# Interface changes in a minibinder against a Gilvimarinus leucine-rich repeat protein

The binder covers a surface made of a helix, neighboring strands and adjoining loops on a leucine-rich repeat domain-containing protein from Gilvimarinus. This largely polar patch includes several acidic side chains. The binder is a helical miniprotein of 68 residues.

Target sequence: MKTLIRAAALTLIGGCSQYDISVNDNVVYTPKPLLKESSISDENLKTCIEQAIQDRKVTAVSQLTRLQCSHAGVTNLAGLERYFAIAELDLADNQITDISTLGRLGKLTLLHLENNHISDAAPLLSLIKLTDVNLEGNSDVQCRDLQQVKQAVTENNGSILLPEHC

Starting binder sequence: QRTREEELARFGDPKAARIAAYLEREAAKGKTTFRLSKWDKRILRRLLESHPDIDPELRRLIERALAQ

Computed backbone of the complex, before any changes:
């Protein structure tokens, strides 16, 4: 949605807002509209993304590099692959089972997945930039692939927390 | 109990609203410790700073959660 603001004299304290710039009441600059989220079906994940877009004044998918979405009741990550530039992702304390989508987010460096219902961690094997990983509280996760993930994180001089049974 | 729309509008910050709601639900179950990431803690500290008139019971709950 294109928001036209007519006055350059509009003053907003703490403003991360974008404004039209006017000279003698003529608009000479119109800021880009915020990105419309249209790929996410999980309403709770969508809310997190929409807030991040508003807070950071995101106008293109490549500008969304951080997403905080803990304690949100998220169950389904489908569509998150649109946001390919995410480097820091907090999905702690949700109800996630399928993380296959995360294998497409190759810029991830921080990934918090603690206290979910993940069983198959194979998608994490493609994430070669991980430096901060938390998988604690995934009591049914198969440990088979996690030793390779741990090795990769260690080679990046990072830190990984695994469930106790691993 | 708040509707989803009311919850999202709380504090003008959906992130703070859902973490506060998590604390309230767990406290209602009698829990005294809470799972908070470093990002969750940062959000809660900012909430206390930006809302000095926050409900006193919620303020105490947040302060306990941050002190654990």
């Amino acid at each position: 949605m294109k928001t036209l603001i007519r006055a350059a004299a509009l003053t907003l304290i703490g403003g991360c807002s974008q404004y039209d710039i006017s000279v003698n009441d003529n608009v000479v600059y119109t800021p880009k509209p915020l990105l419309k989220e249209s790929s996410i079906s999980d309403e709770n994940l969508k809310t997190c993304i929409e807030q991040a877009i508003q807070d950071r004044k995101v106008t293109a998918v490549s500008q969304l590099t951080r997403l905080q979405c803990s304690h949100a009741g998220v169950t389904n990550l489908a569509g998150l692959e649109r946001y390919f530039a995410i480097a820091e992702l907090d999905l702690a304390d949700n109800q996630i089972t399928d993380i296959s989508t995360l294998g497409r987010l190759g810029k991830l460096t921080l990934l918090h997945l603690e206290n979910n219902h993940i069983s198959d961690a194979a998608p994490l094997l493609s994430l070669i930039k991980l430096t901060d990983v938390n998988l604690e509280g995934n009591s049914d996760v198969q440990c088979r692939d996690l030793q390779q993930v741990k090795q990769a994180v260690t080679e990046n001089n990072g830190s990984i927390l695994l469930p106790e049974h691993c | 109990q708040r509707t989803r729309e009311e919850e999202l509008a709380r504090f003008g910050d959906p992130k703070a609203a859902r973490i506060a709601a998590y604390l309230e639900r767990e406290a209602a179950k009698g829990k005294t410790t809470f799972r908070l990431s470093k990002w969750d803690k940062r959000i809660l500290r900012r909430l206390l700073e930006s809302h000095p008139d926050i409900d006193p019971e919620l303020r105490r709950l947040i302060e306990r959660a941050l002190a654990q």

All structures and effects on binding here are a prediction model's estimates, presumably sensible but never measured. Each mutant is made from, and compared with, the best design so far, called the incumbent.

## R to F at position 18, A to V at position 20

Binder R18 hydrogen-bonds to target Q68 and S70 and lies against C69 and A72, while binder A20 has no lasting contact. Predicted affinity is higher, and both changes are kept. F18 rests on target N44, T47, C48 and A72, and binder P14 gains contact with T47, although hydrogen bonds from binder D13 and K15 to target Q51 disappear. Aromatic packing against the target helix plausibly outweighs these losses, but V20 may also contribute.

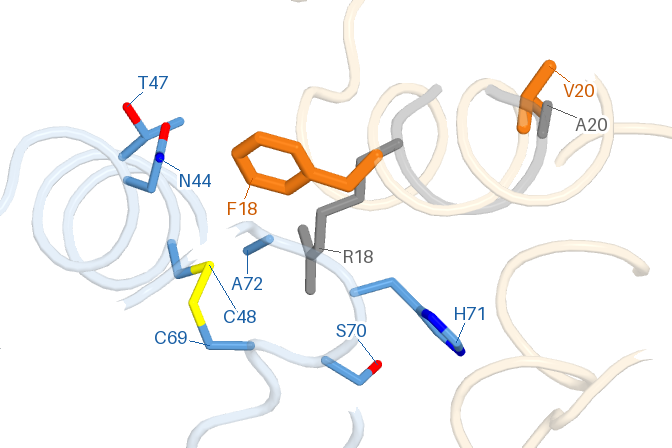
R to F at position 18 and A to V at position 20 near target N44, T47, C48 and A72, with old side chains gray, new ones orange and target residues blue. Each close-up shows one of several predicted models, with close polar atoms joined by dashes; some don't hold up in repeat predictions, and the text doesn't count them.

## R to N at position 35, D to N at position 40

Binder R35 forms a salt bridge with target D93, and binder D40 hydrogen-bonds to target Q68, S70 and H71. By the model, this mutant is far less likely to bind. It has no reliable placement, perhaps because neutral amides cannot replace these charged groups.

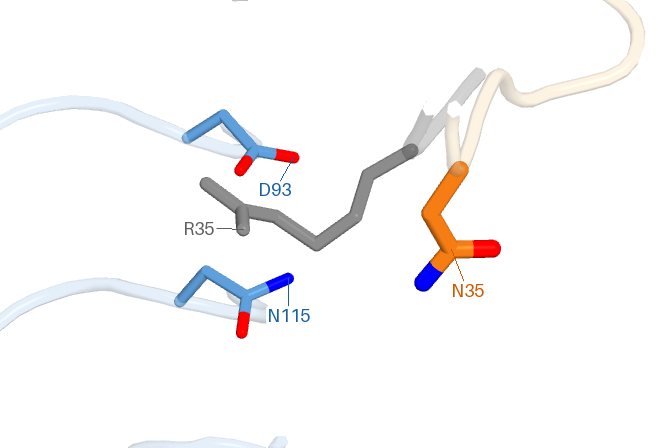
R to N at position 35, overlaid on the incumbent's pose, with target D93 and N115.

## K to H at position 15, F to R at position 18

Binder K15 touches target Q51 and pairs with D55, while binder F18 covers the target helix. Predicted affinity is much lower, and the incumbent stays. The pose becomes uncertain. Loss of the phenyl ring's packing is a plausible cause.

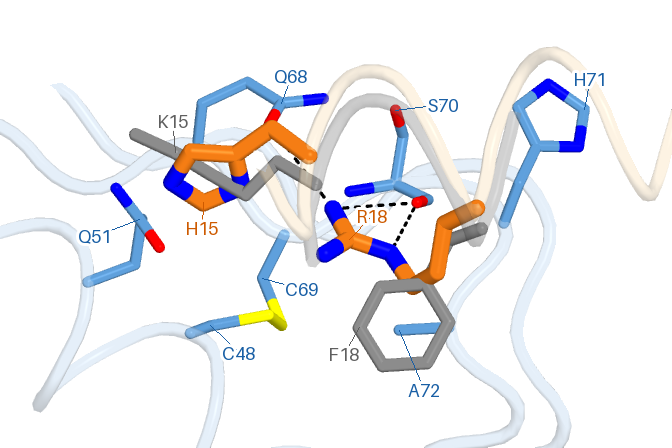
F to R at position 18 and K to H at position 15, near target C48, Q51 and Q68.

## P to N at position 14, D to E at position 40

Binder P14 sits against target T47 and Q51, and binder D40 bonds to target Q68, S70 and H71. The model makes binding far less likely and settles on no clear pose. Glutamate keeps the charge but may be too long, and losing proline could also matter.

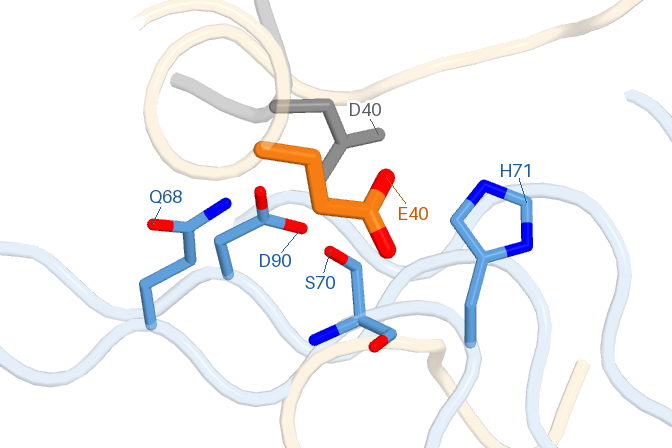
D to E at position 40, overlaid on the incumbent's pose, with target Q68, S70 and H71.

## K to H at position 15, R to E at position 42

Binder K15 contacts target Q51 and D55, and binder R42 lies near the similarly charged target R66. The mutant is more likely to bind, by the model, and becomes the incumbent. H15 gives up the salt bridge, lies against target C48 and Q51, and bonds to Q51 through its backbone. E42 has no persistent partner. The histidine's fit may explain the gain, though it cannot be separated from any relief of charge repulsion.

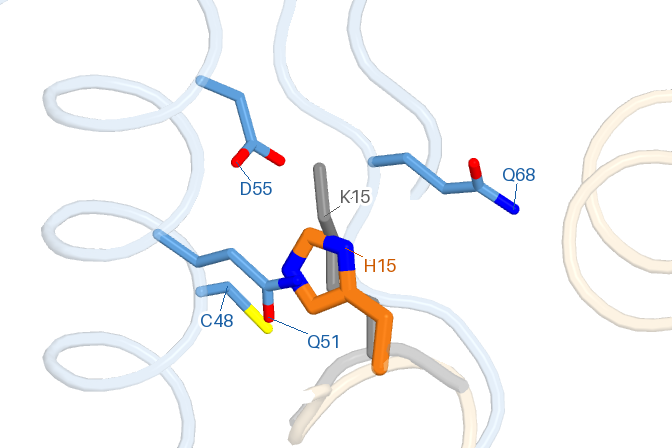
K to H at position 15, with target C48, Q51, D55 and Q68.

## F to M at position 18, Y to E at position 22

Binder F18 covers the target helix and A72, and binder Y22 leans on target H71. Predicted affinity is far lower, with no dependable pose. Removing both rings probably costs too much packing.

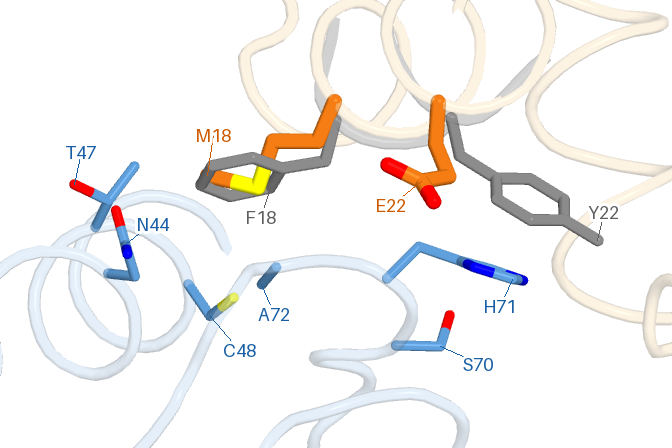
F to M at position 18 and Y to E at position 22, overlaid on the incumbent's pose, near target C48 and H71.

## D to N at position 13, D to Y at position 40

In the incumbent, binder D13 hydrogen-bonds to target Q51, and binder D40 to target Q68, S70 and H71. Binding is much less likely, by the model. The binder adopts a different pose, with N13 free and Y40 touching target H112 and bonding to N134. Tyrosine presumably does not fit the aspartate's polar site.

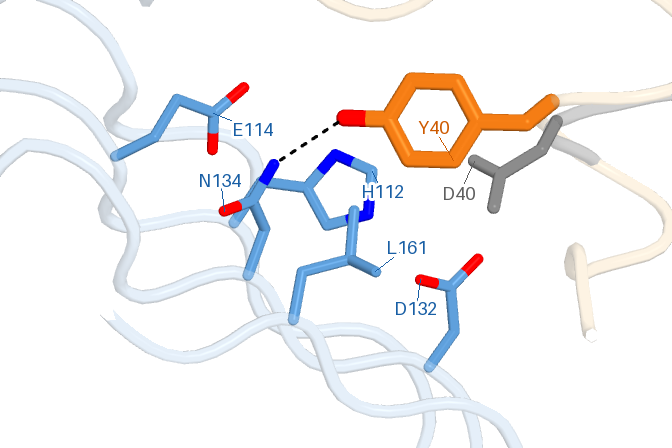
D to Y at position 40, with the incumbent overlaid on the mutant's pose, near target H112 and N134.

## P to T at position 14, Y to L at 22, R to F at 35, D to H at 40

Binder P14 meets the target helix, while Y22, R35 and D40 all engage target H71. Predicted affinity is much lower. No trustworthy pose emerges, and the loss cannot be assigned to any one change.

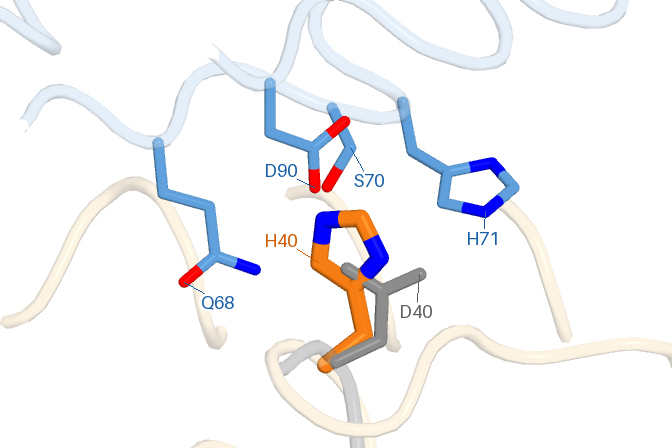
D to H at position 40, overlaid on the incumbent's pose, with target Q68, S70 and H71.

## R to Y at position 4, L to M at position 8

Binder R4 hydrogen-bonds to target N44 and the E43 backbone, and binder L8 grazes target T47. Predicted affinity is lower, so the incumbent stands. Y4 bonds only to N44, and M8 remains marginal. The missing backbone bond is a likely reason.

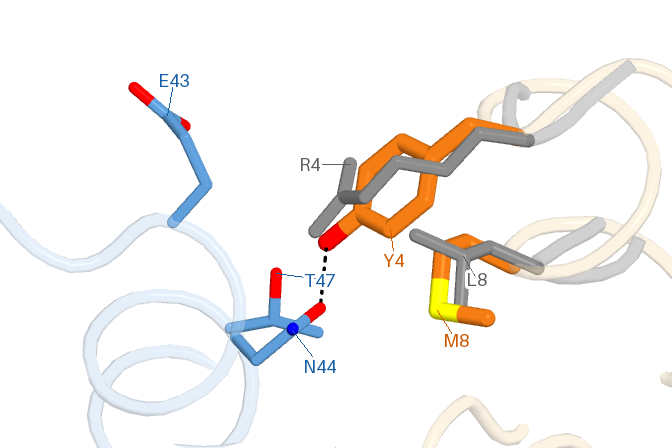
R to Y at position 4 and L to M at position 8, with target E43, N44 and T47.

## F to L at position 18, R to G at position 35

Binder F18 rests on the target helix, and binder R35 lies along target D93 and N115. The model finds this mutant far less likely to bind and cannot place it reliably. Leucine offers less surface and glycine cannot form a salt bridge, so both sites probably weaken.

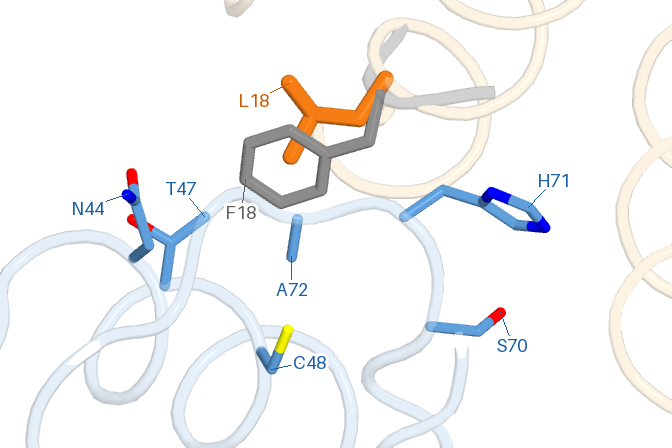
F to L at position 18, with target N44, T47, C48 and A72.

## D to Q at position 13, H to E at 15, F to T at 18, Y to N at 22

Binder D13 and H15 bond to target Q51, while binder F18 and Y22 cover the target helix and H71. Predicted affinity is far lower, and the pose is unresolved. Replacing the rings with open-chain polar groups likely strips packing from the binder's second helix.

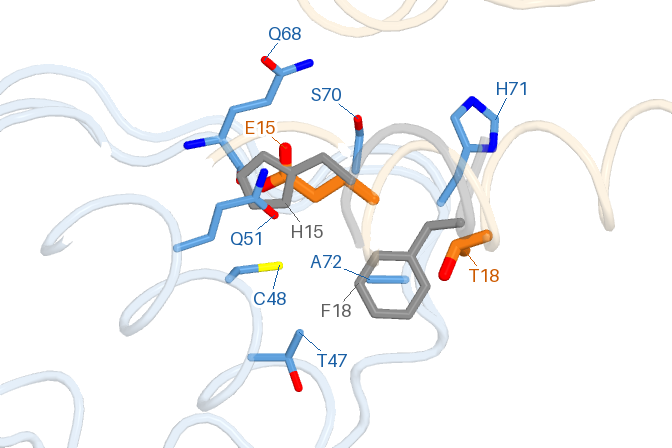
F to T at position 18 and H to E at position 15, overlaid on the incumbent's pose, near target C48 and Q51.

## H to R at position 15, F to R at 18, A to E at 27, W to L at 39

Binder H15 and F18 touch the target helix, A27 has no regular partner, and W39 spans target R66, Q68, D90 and L110. By the model, binding is much less likely. No convincing complex forms, possibly because ring contacts vanish from helix and strands together.

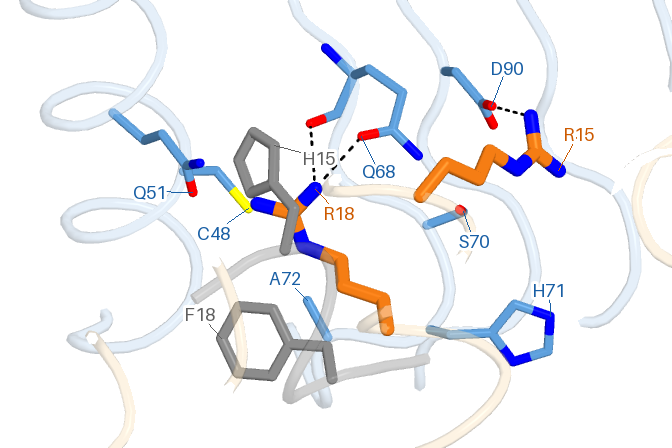
F to R at position 18 and H to R at position 15, near target C48, Q51 and Q68.

## P to Q at position 14, R to I at position 35

Binder P14 touches target T47 and Q51, and binder R35 engages target H71, D93 and N115. The mutant's predicted affinity is much lower. Q14 retains only T47, and I35 only N115. Binder H15 loses target C48 and binder F18 loses target N44, although binder S37 gains a hydrogen bond to target D90. The lost salt bridge and looser helix packing probably both count.

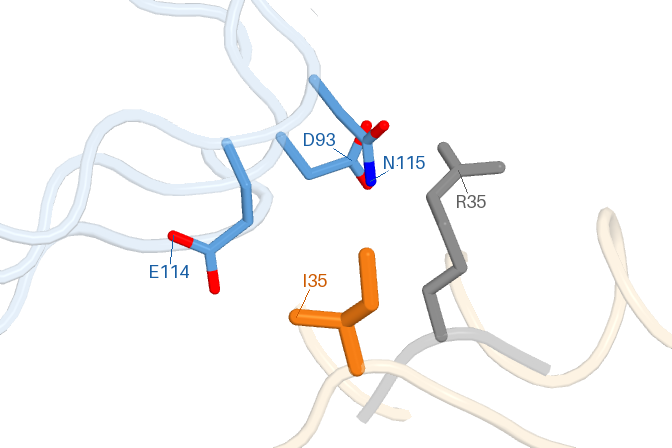
R to I at position 35, with target D93, E114 and N115.

## A to R at position 27, E to R at 42, I to V at 43, S to A at 50

Binder I43 brushes target Q68, and A27, E42 and S50 make no sustained target contact. Predicted affinity is higher, and all four changes pass into the incumbent. R27 and A50 stay off the interface, V43 still brushes Q68, and R42 again lies near target R66, so that like-charge pairing is apparently tolerable. Binder H15 trades its packing against target C48 and Q51 for hydrogen bonds to S70. The changed residues' own contacts do not explain the gain.

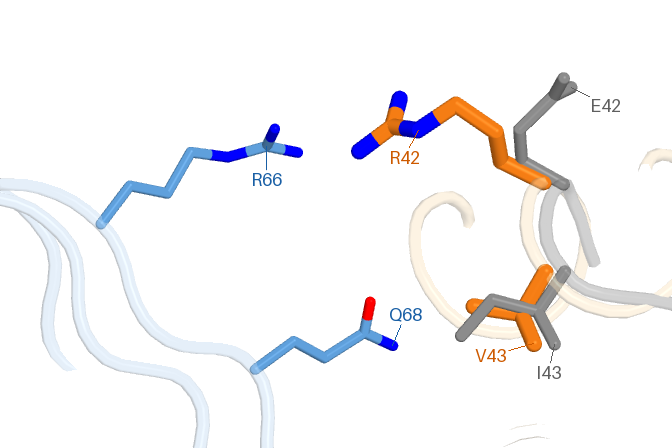
E to R at position 42 and I to V at position 43, with target R66 and Q68.

## P to Y at position 14, D to S at position 40

Binder P14 meets target T47 and Q51, and binder D40 links target Q68, S70 and H71. The model rates binding far less likely and gives no secure pose. Serine may be too short to span those partners, and tyrosine may crowd the helix.

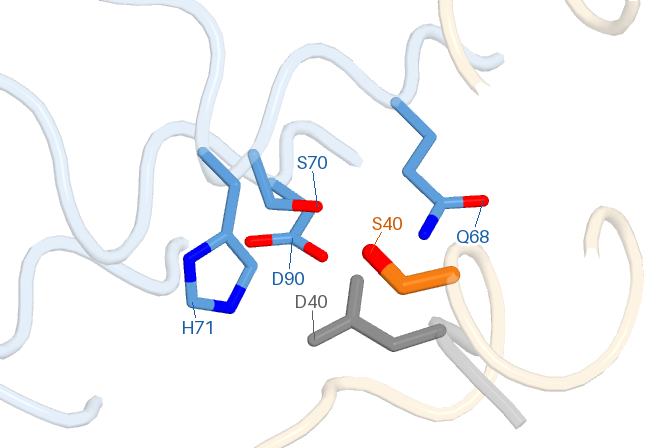
D to S at position 40, overlaid on the incumbent's pose, with target Q68, S70 and H71.

## Y to P at position 22, D to S at position 40

Binder Y22 and D40 both contact target H71. Predicted affinity is far lower, and placement is uncertain. Besides the loss of the aspartate, proline may distort the binder's second helix.

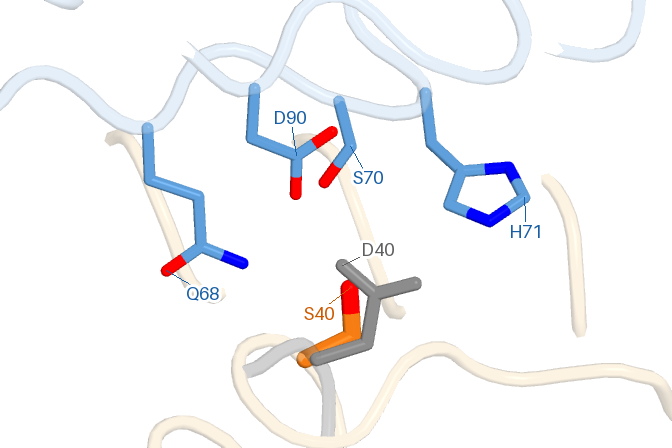
D to S at position 40, overlaid on the incumbent's pose, near target S70, H71 and D90.

## F to L at position 18, R to Y at position 35

Binder F18 lies on the target helix, and binder R35 pairs with target D93. This mutant is much less likely to bind, by the model, and lacks a credible pose. Tyrosine supplies no positive charge, and leucine probably fills the phenyl site poorly.

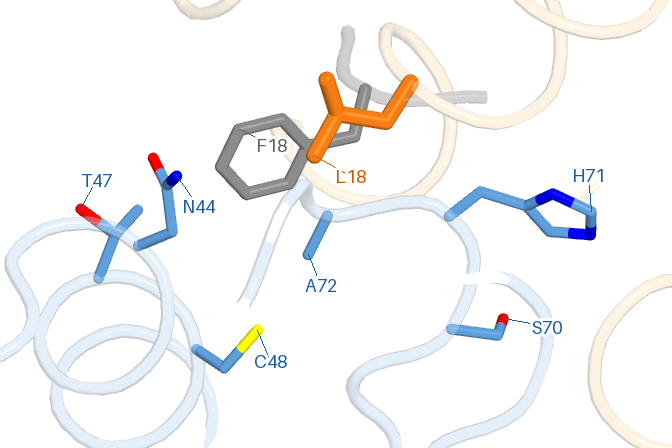
F to L at position 18, with target N44, T47, C48 and A72.

## L to V at position 36, D to F at position 40

Binder L36 skims target H71, while binder D40 bonds to target Q68, S70 and H71. Predicted affinity is much lower, with no well-defined complex. A phenyl side chain cannot make those hydrogen bonds, which is a likely cause.

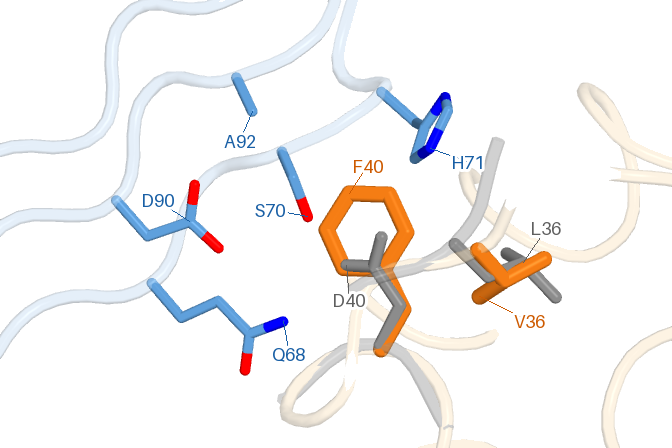
D to F at position 40 and L to V at position 36, overlaid on the incumbent's pose, near target Q68, S70 and H71.

## R to F at position 4, D to Y at 13, P to L at 14, H to D at 15

Binder R4, D13 and P14 line the target helix, and binder H15 contacts target Q51, Q68 and S70. By the model, binding is far less likely. The pose shifts: F4 loses contact, Y13 grazes target D55, L14 meets target Q51, Q54 and D55, and D15 pairs with target R56 but sits near the acidic D55. Binder K38 gains a salt bridge to target D132, and W39 reaches target L89. These new contacts apparently cannot replace the original fit along the helix.

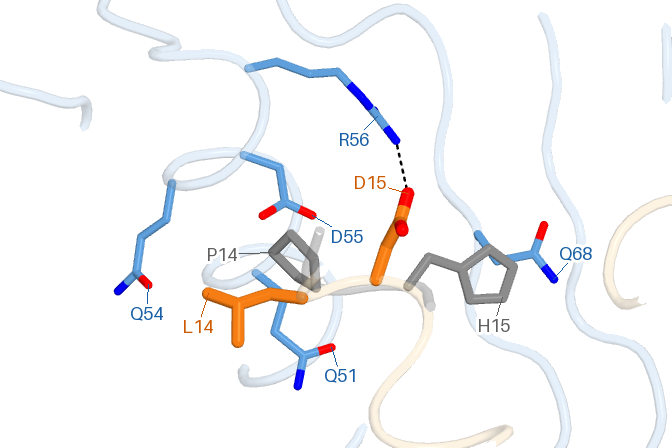
H to D at position 15 and P to L at position 14, with the incumbent overlaid on the mutant's pose, near target Q51, D55 and R56.

## The final design and what the predictions favor

The best design carries H15, F18, V20, R27, V43 and A50, with position 42 back at arginine. Its predicted affinity is far higher than the starting design's, and its interface is modelled with confidence.

Final binder sequence: QRTREEELARFGDPHAAFIVAYLERERAKGKTTFRLSKWDKRVLRRLLEAHPDIDPELRRLIERALAQ

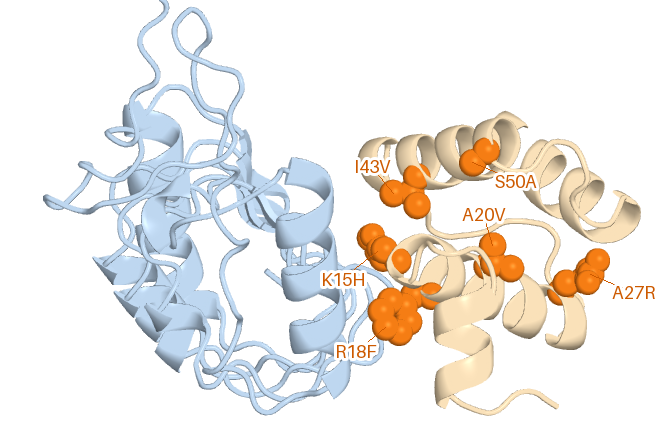
The final complex, with the target pale blue, the binder pale orange and side chains that differ from the start as orange spheres.

Every mutant combines changes, so the roles of single positions are inferred. The predictions favor a phenyl ring at binder position 18, against target N44, T47, C48 and A72. They also favor arginine at 35, paired with target D93, and aspartate at 40, bonded to target Q68, S70 and H71 despite the nearby D90. Every mutant replacing F18, R35 or D40 has much lower predicted affinity.

Around these, the favored binder has R4 bonding to the target helix, a compact P14 against it, and H15 reaching target Q51 and S70. Its aromatic Y22 and W39 cover target H71 and the strands, although W39 is little tested. Binder positions 20, 27, 42, 43 and 50 appear to leave room for variation. The predictions argue against giving up the interface rings, removing the positive charge at 35, or altering the size or charge of the aspartate at 40.